# Substitutions in a minibinder against a DUF4154 protein

The target is a DUF4154 domain-containing protein from Roseateles. Its site combines helices, strands and a loop, with nonpolar side chains lying among charged ones. The binder is a helical miniprotein of 68 residues.

Target sequence: MRGSRAAVRGRAGWRWRAGCTILLGLLSGQPAMAQSASPEALKAEVVYRLLMFVTWPADRELAGRPLQLCTLGEGRMDSALQSLAGRPIRHLTVDVRPQARADQLAGCHLLYLPTPQPALRPVLADLPVLVVSDVAVMLEQGAMINLQIEDGRIVFDVDLDAARRVGLAISTKLLRLARYVRHQTTSP

Starting binder sequence: FGGLTLEEGIARFYKAIDEDPDKNADEMIELADFAMIAYKRRGVSKEQLLYEQMQMLLDFLEKLAQAD

Modelled complex:
């Protein structure tokens, strides 16, 4: 049953990033090695790109309104995620709400949830809010996308059923890159 | 991918995502894995490995999102 060893790390492909930055840096003097190298900054850049693959209900992507990224204000990711403010996404602009309270979550498009928050579960249960985490247990605690660094590699898992239950669509282009996708077998 | 240098593998990765990132996703994934193995064999630090892997991922995600 486990031909899955064959799909091993290849899994074939959920791994990355190595780039030609070394070569370009030598030519351009560009790599001030210290800048934005932190895992938090790199994870924030991934979070921004994930937005490109998620579709909210149409009444949540109205022109002139922000795409609201919410954080709880308790983690090391706050400063890195704040750097996303002002970036374009489709016809919207990212806005970041730090220290979001439970009564503000209805306005969020994305919530970064680094720890279990049982008190927020009933609030989030019927809101079209993409819940993202970087702590492994959170995929079973309400996260819809879980982003990990394993062995120097970025991997992510997706709970597609959870996203669909609140009206979110996740592009199949992104799903192909996931290490694991939870989904019902009765889909289309 | 036997016989590729790291630099050649990276170049082929970027060619694959530029040509058709959706169709070439499997090749891209294999080339990214090759690059990671090659970086590890060169003894780069864990921080540099993460940085390089992340750059390829971010570039791929942007190309994939722009496809179609």
């Amino acid at each position: 049953m486990r031909g899955s060893r064959a799909a091993v790390r290849g899994r074939a492909g959920w791994r990355w990033r190595a780039g030609c930055t070394i070569l370009l840096g030598l030519l351009s003097g560009q790599p001030a090695m210290a800048q934005s190298a932190s895992p938090e900054a790199l994870k924030a850049e991934v979070v921004y790109r994930l937005l490109m693959f998620v579709t909210w209900p149409a009444d949540r992507e109205l022109a002139g309104r922000p795409l609201q990224l919410c954080t709880l204000g308790e983690g090391r990711m706050d400063s890195a995620l704040q750097s996303l403010a002002g970036r374009p996404i489709r016809h919207l602009t990212v806005d970041v709400r730090p220290q979001a309270r439970a009564d503000q979550l209805a306005g969020c498009h994305l919530l970064y949830l680094p720890t279990p928050q049982p008190a927020l579960r009933p609030v989030l249960a019927d809101l079209p809010v993409l819940v993202v985490s970087d702590v492994a247990v959170m995929l079973e605690q309400g996260a819809m996308i879980n982003l990990q660094i394993e062995d120097g590699r970025i991997v992510f898992d997706v709970d597609l059923d959870a996203a669909r239950r609140v009206g979110l669509a996740i592009s199949t282009k992104l799903l192909r890159l996931a290490r694991y996708v939870r989904h019902q077998t009765t889909s289309p | 991918f036997g016989g590729l240098t790291l630099e050649e593998g990276i170049a082929r990765f970027y060619k694959a995502i530029d040509e058709d990132p959706d169709k070439n996703a499997d090749e891209m994934i294999e080339l990214a894995d090759f690059a990671m193995i090659a970086y590890k064999r060169r003894g780069v630090s864990k921080e540099q490995l993460l940085y390089e892997q992340m750059q390829m991922l971010l570039d791929f995600l942007e190309k994939l999102a722009q496809a179609d």

All structures and effects on binding here are computational predictions, and none is measured.

At the start, the binder's third helix lies along the target's Leu42, Val46, Phe53, Ile154 and Leu177, while the target's Arg49, Asp151, Lys173 and Arg176 form salt bridges with the binder. Each trial modifies the parent, meaning the best design so far, and is compared with it.

## The third helix and the loop before the second

Trial 1 puts aspartate in place of Gln53 and isoleucine in place of Ala65, and the variant is predicted to bind far more weakly than the parent. Gln53 hydrogen-bonds to the backbone of the target's Arg153 and Ile154, while Ala65 rests against the target's Met52 and Phe53. Aspartate may be unable to reproduce those bonds, or isoleucine may be too bulky, but the variant cannot be placed reliably enough to tell.

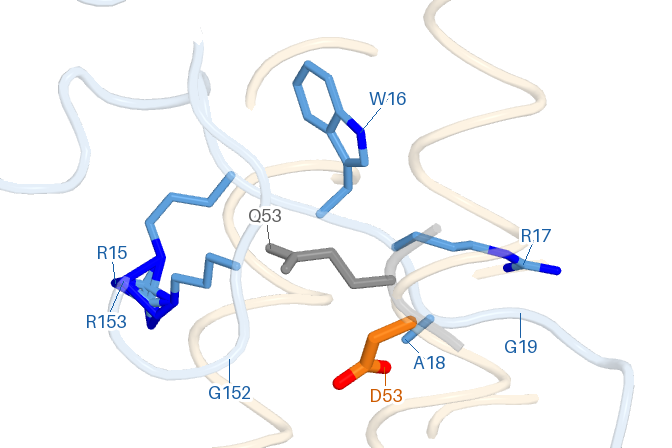
Aspartate (orange) in place of Gln53 (gray), with the variant laid onto the parent's pose near target residues (blue) including Gly152 and Arg153. The close-ups each come from a single predicted structure, whose polar contacts are dashed; the text counts only contacts that most of the models share.

In trial 2, with leucine in place of Asp22, the binder is expected to bind more tightly. This loop residue gives up its salt bridge to the target's Arg176 but keeps its backbone hydrogen bond there, and still lies against the target's Lys173. The pose shifts, and the binder's Leu64 gains contact with the target's Leu177 and a backbone hydrogen bond to Lys173. Leucine plausibly suits the hydrocarbon stem of that lysine. This variant becomes the parent.

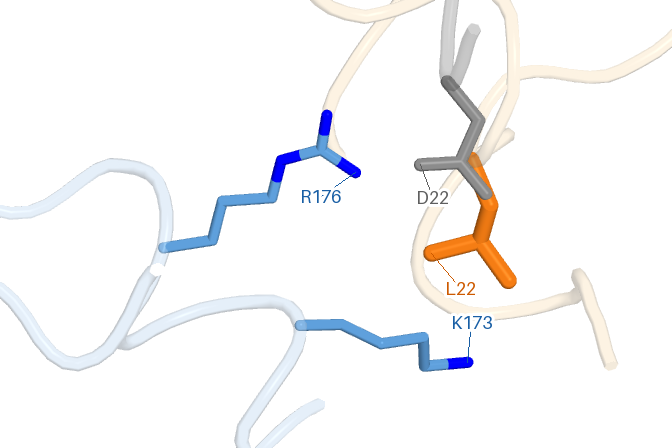
Leucine in place of Asp22, beside the target's Lys173 and Arg176.

For trial 3, glutamine in place of Leu58, the computed call is greatly weakened binding. Leucine, midway along the third helix, touches the target's Glu45, Val46 and Arg49, whereas glutamine keeps only Arg49. A polar amide is probably a poor cover for the valine and the carbon stems around it.

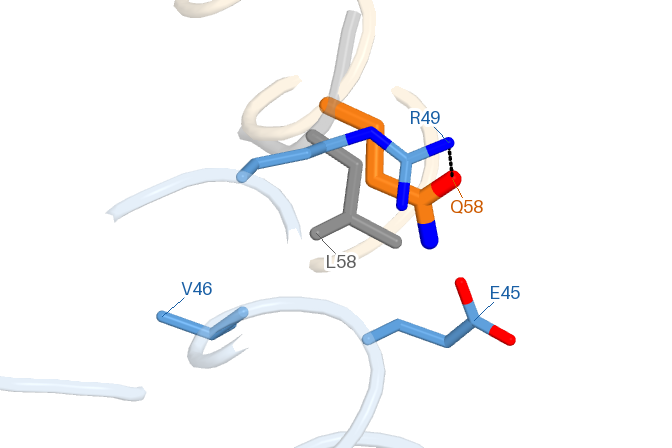
Glutamine in place of Leu58, with the target's Glu45, Val46 and Arg49.

With valine in place of Leu57 and tyrosine in place of Ala65, in trial 4, the binder's hold is predicted to loosen. Valine loses the leucine's contact with the target's Ile154 and only grazes the target's Val46. The binder's Met54 also leaves Ile154. Tyrosine keeps the alanine's contacts with the target's Met52, Phe53 and Lys173. Poorer coverage of Ile154 is a plausible cause, though neither substitution is tested alone.

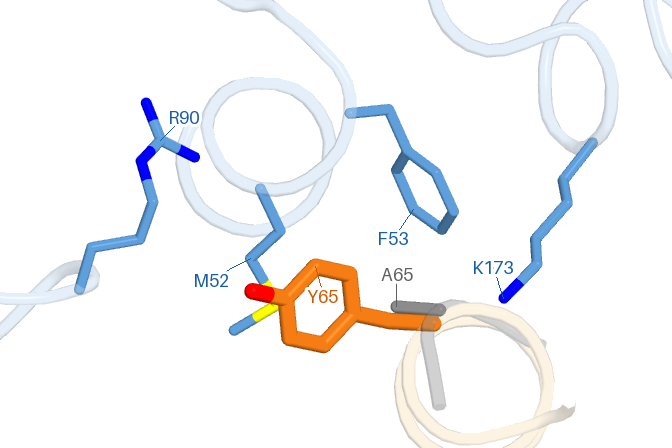
Tyrosine in place of Ala65 near the target's Met52, Phe53 and Lys173, with the parent laid onto the new pose.

Trial 5 has aspartate in place of Gln48 and isoleucine in place of Leu50, a variant expected to bind more weakly than the parent. Position 48 goes from brushing the target's Ala34 and Gln35 to touching its Leu23. Isoleucine keeps the target's Ile149 and Gly152 but loses its Leu42, which the binder's Tyr51 picks up. The cost could come from the new charge or the altered branching.

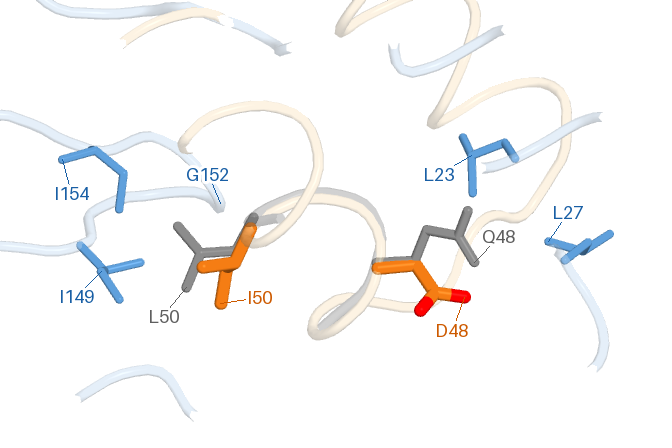
Isoleucine in place of Leu50 and aspartate in place of Gln48, overlaid in the new pose near the target's Leu23, Ile149 and Gly152.

In trial 6, with alanine in place of Leu22, the binder is predicted to bind less tightly. Alanine scarcely reaches the target's Lys173 and Arg176, and the backbone hydrogen bond to Arg176 disappears, as does the one from the binder's Ala65 to Lys173. A methyl group seems too small to keep the loop seated.

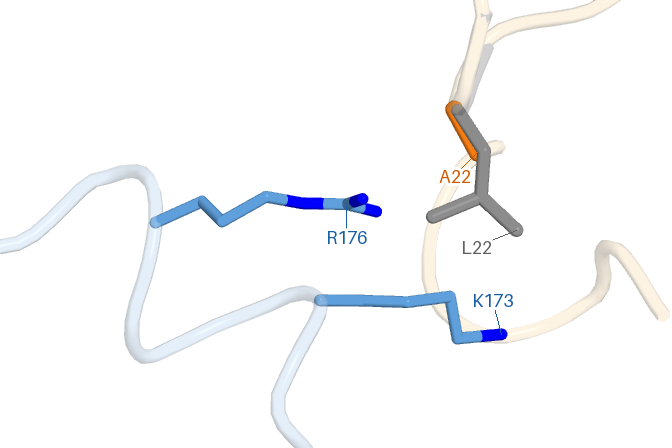
Alanine in place of Leu22, overlaid in the new pose beside the target's Lys173 and Arg176.

## The second helix and the adjoining third

For trial 7, leucine in place of Lys46, the computed call is weakened binding. Neither side chain makes lasting contact with the target from this spot early in the third helix. The pose shifts and the binder's Met54 loses the target's Ile154, but the contacts do not explain why.

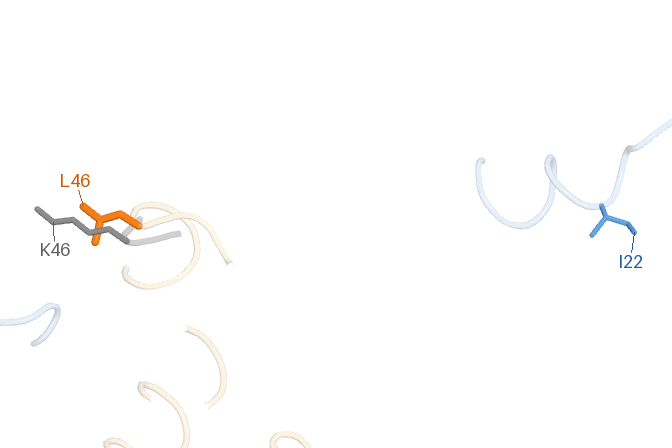
Leucine in place of Lys46, with the target's Ile22.

With valine in place of Ile29, in trial 8, the modelled hold loosens. This second-helix position has no persistent target contact in either design, yet the binder's Leu50 and Tyr51 lose the target's Gly152 and Ser36, respectively. The effect may be indirect, perhaps through packing within the binder.

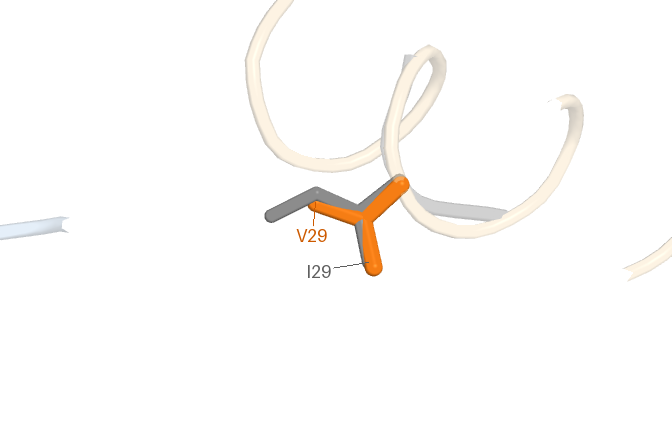
Valine in place of Ile29, overlaid in the new pose, with no target residue near enough to draw.

Trial 9 puts lysine in place of Asp33, and the variant is predicted to bind far more weakly than the parent. Aspartate forms a salt bridge with the target's Arg153, while lysine finds no steady partner. Reversing the charge removes that attraction and probably adds repulsion.

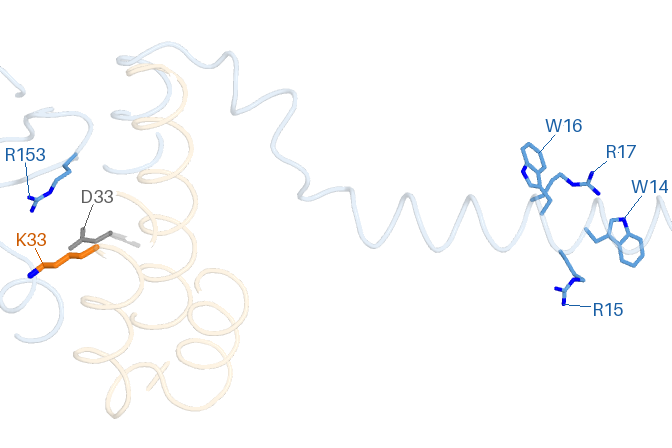
Lysine in place of Asp33, with the target's Arg153 and Trp14 through Arg17.

In trial 10, with tryptophan in place of Leu57, the binder is expected to bind about as tightly as the parent. The ring keeps contact with the target's Ile154 and also reaches its Arg153. Meanwhile the binder's Leu50 loses the target's Ile149 and Gly152, and the binder's Met54 picks up Ile149. Gains and losses may cancel, and Leu57 stays.

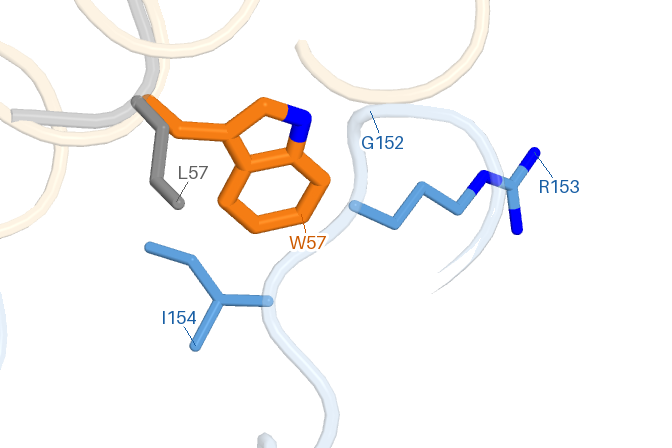
Tryptophan in place of Leu57, overlaid in the new pose by the target's Gly152, Arg153 and Ile154.

For trial 11, arginine in place of Met36 and aspartate in place of Glu62, the computed call is improved binding. Methionine only skims the target's Asp151 and Arg153. Arginine lies against both, forming a salt bridge with Asp151 and a hydrogen bond to its backbone, and the binder's Lys40 also pairs with Asp151. Position 62 keeps its salt bridge to the target's Arg49. The new attractions seem to outweigh the like charge of Arg153, although neither substitution is isolated. Both pass into the parent.

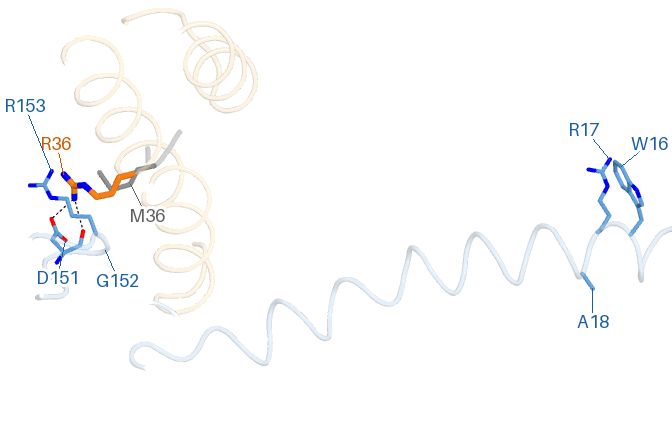
Arginine in place of Met36, near the target's Asp151, Gly152 and Arg153.

With tyrosine in place of both Arg36 and Leu64, in trial 12, the hold is predicted to loosen. Tyr36 hydrogen-bonds to the target's Asp151 but cannot form the salt bridge. Tyr64 keeps the target's Phe53 and Lys173, adding contact with its Leu177 and a hydrogen bond to the Lys173 backbone. The lost charge pair may matter more than these additions, but either tyrosine could be responsible.

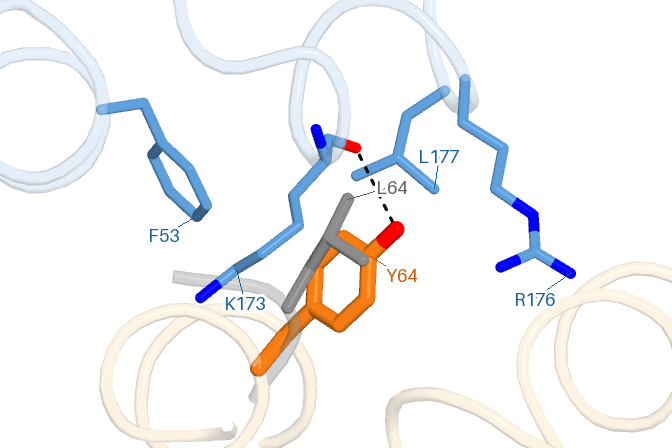
Tyrosine in place of Leu64, among the target's Phe53, Lys173, Arg176 and Leu177.

## The middle of the third helix and the interface rim

Trial 13 puts tryptophan in place of Leu58, and the variant is expected to bind far more weakly than the parent. The ring keeps the target's Glu45 and Arg49 and reaches its Leu42, but loses its Val46. Glutamine here also loses Val46, which suggests that the position needs both nonpolar character and a shape that fits against this valine.

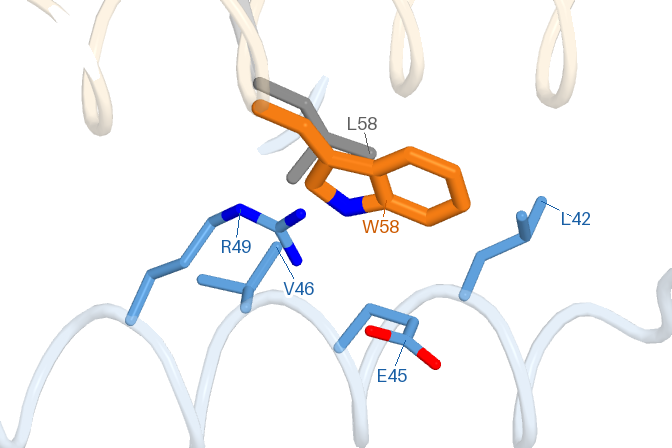
Tryptophan in place of Leu58, with the target's Leu42, Glu45, Val46 and Arg49.

In trial 14, with threonine in place of Met54, the binder is predicted to bind more tightly. Threonine keeps the target's Leu42 and Ile154 while giving up its Val46. In the shifted pose, the binder's Asp62 rests against the target's Arg49 as well as pairing with its charge. The shorter side chain may let the helix settle better, though the contacts do not establish this. Thr54 joins the parent.

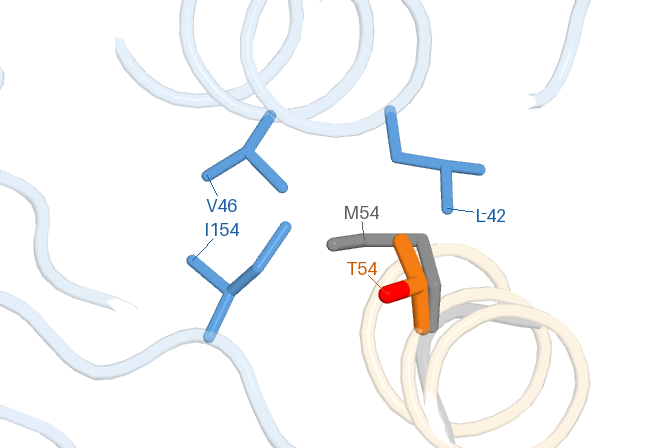
Threonine in place of Met54, overlaid in the new pose by the target's Leu42, Val46 and Ile154.

For trial 15, valine in place of Leu22 and methionine in place of Gln55, the computed call is essentially unchanged binding. Valine loses contact with the target's Lys173 but, unlike alanine, preserves the backbone hydrogen bond to the target's Arg176, so it may be just large enough to seat the loop. Position 55 only brushes the target's Leu42 either way. Neither substitution is kept.

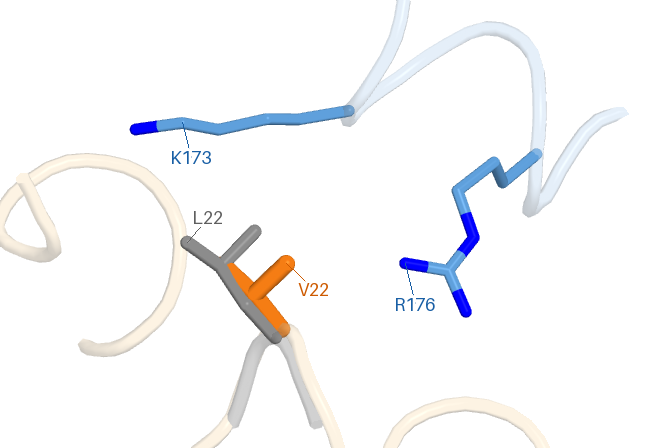
Valine in place of Leu22, beside the target's Lys173 and Arg176.

With methionine in place of Gln55 alone, in trial 16, the hold is expected to stay about the same. The pose shifts, but both side chains merely graze the target's Leu42, probably too lightly for their polarity to matter. The parent stands.

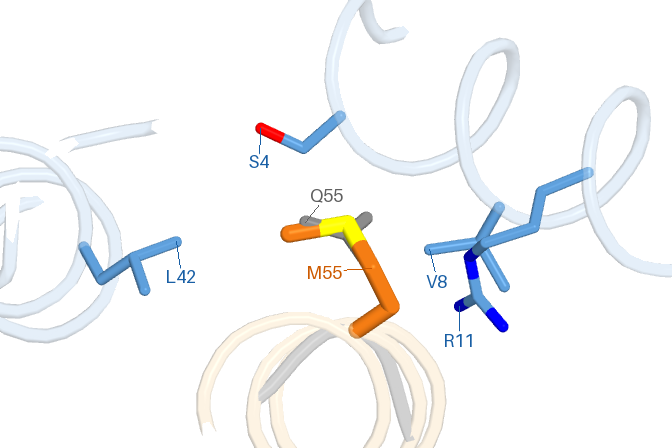
Methionine in place of Gln55, overlaid in the new pose with the target's Val8, Arg11 and Leu42.

Trial 17 has tryptophan in place of Leu22 and glutamine in place of Asp62, and predicted binding is on par with the parent. Tryptophan keeps the leucine's contacts and also leans on the target's Arg176, which the binder's Ala25 and Asp26 now engage. Glutamine trades the salt bridge with the target's Arg49 for a hydrogen bond and touches the target's Met52. Gains near the loop may offset the lost charge pair, or both changes may be neutral. Neither is carried forward.

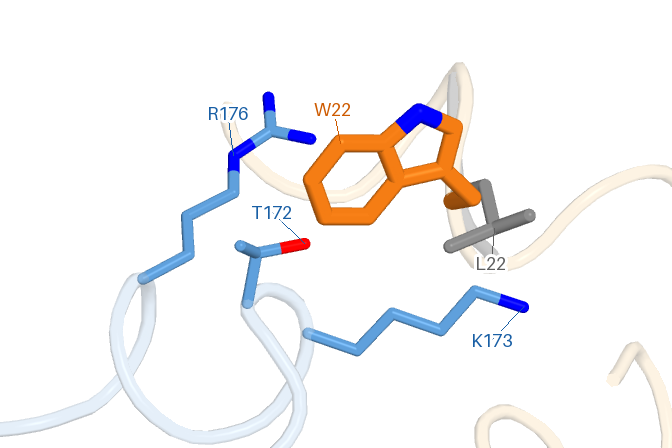
Tryptophan in place of Leu22, with the target's Thr172, Lys173 and Arg176.

## The whole interface

The best design comes from trial 14. It carries Leu22, Arg36, Thr54 and Asp62, and is predicted to bind far better than the start.

Final binder sequence: FGGLTLEEGIARFYKAIDEDPLKNADEMIELADFARIAYKRRGVSKEQLLYEQTQMLLDFLDKLAQAD

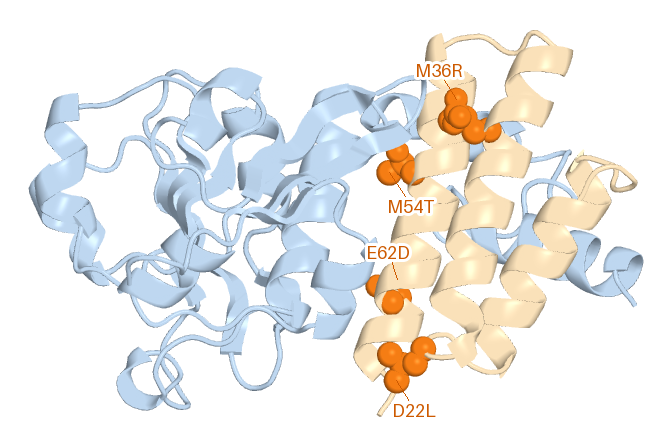
The final complex, with the target pale blue, the binder pale orange and side chains that differ from the start as orange spheres.

The predictions favor a largely nonpolar face on the binder's third helix. Leu58 fits against the target's Val46, and Leu50 and a compact Thr54 meet the target's Leu42. Farther along, the binder's Phe60, Leu61, Leu64 and Ala65 cover the patch formed by the target's Met52, Phe53 and Leu177.

Around that face they favor complementary charges: Asp33 for the target's Arg153, Arg36 and Lys40 for its Asp151, and an acid, or possibly glutamine, at position 62 for its Arg49. Binder position 22 does best with a nonpolar side chain larger than alanine and with its backbone bonded to the target's Arg176.

On the binder, the predictions argue most clearly against glutamine or tryptophan at 58 and a positive charge at 33. They also strongly disfavor Asp53 combined with Ile65, and they favor keeping Ile29 and Lys46, where substitutions cost predicted binding even without steady target contact.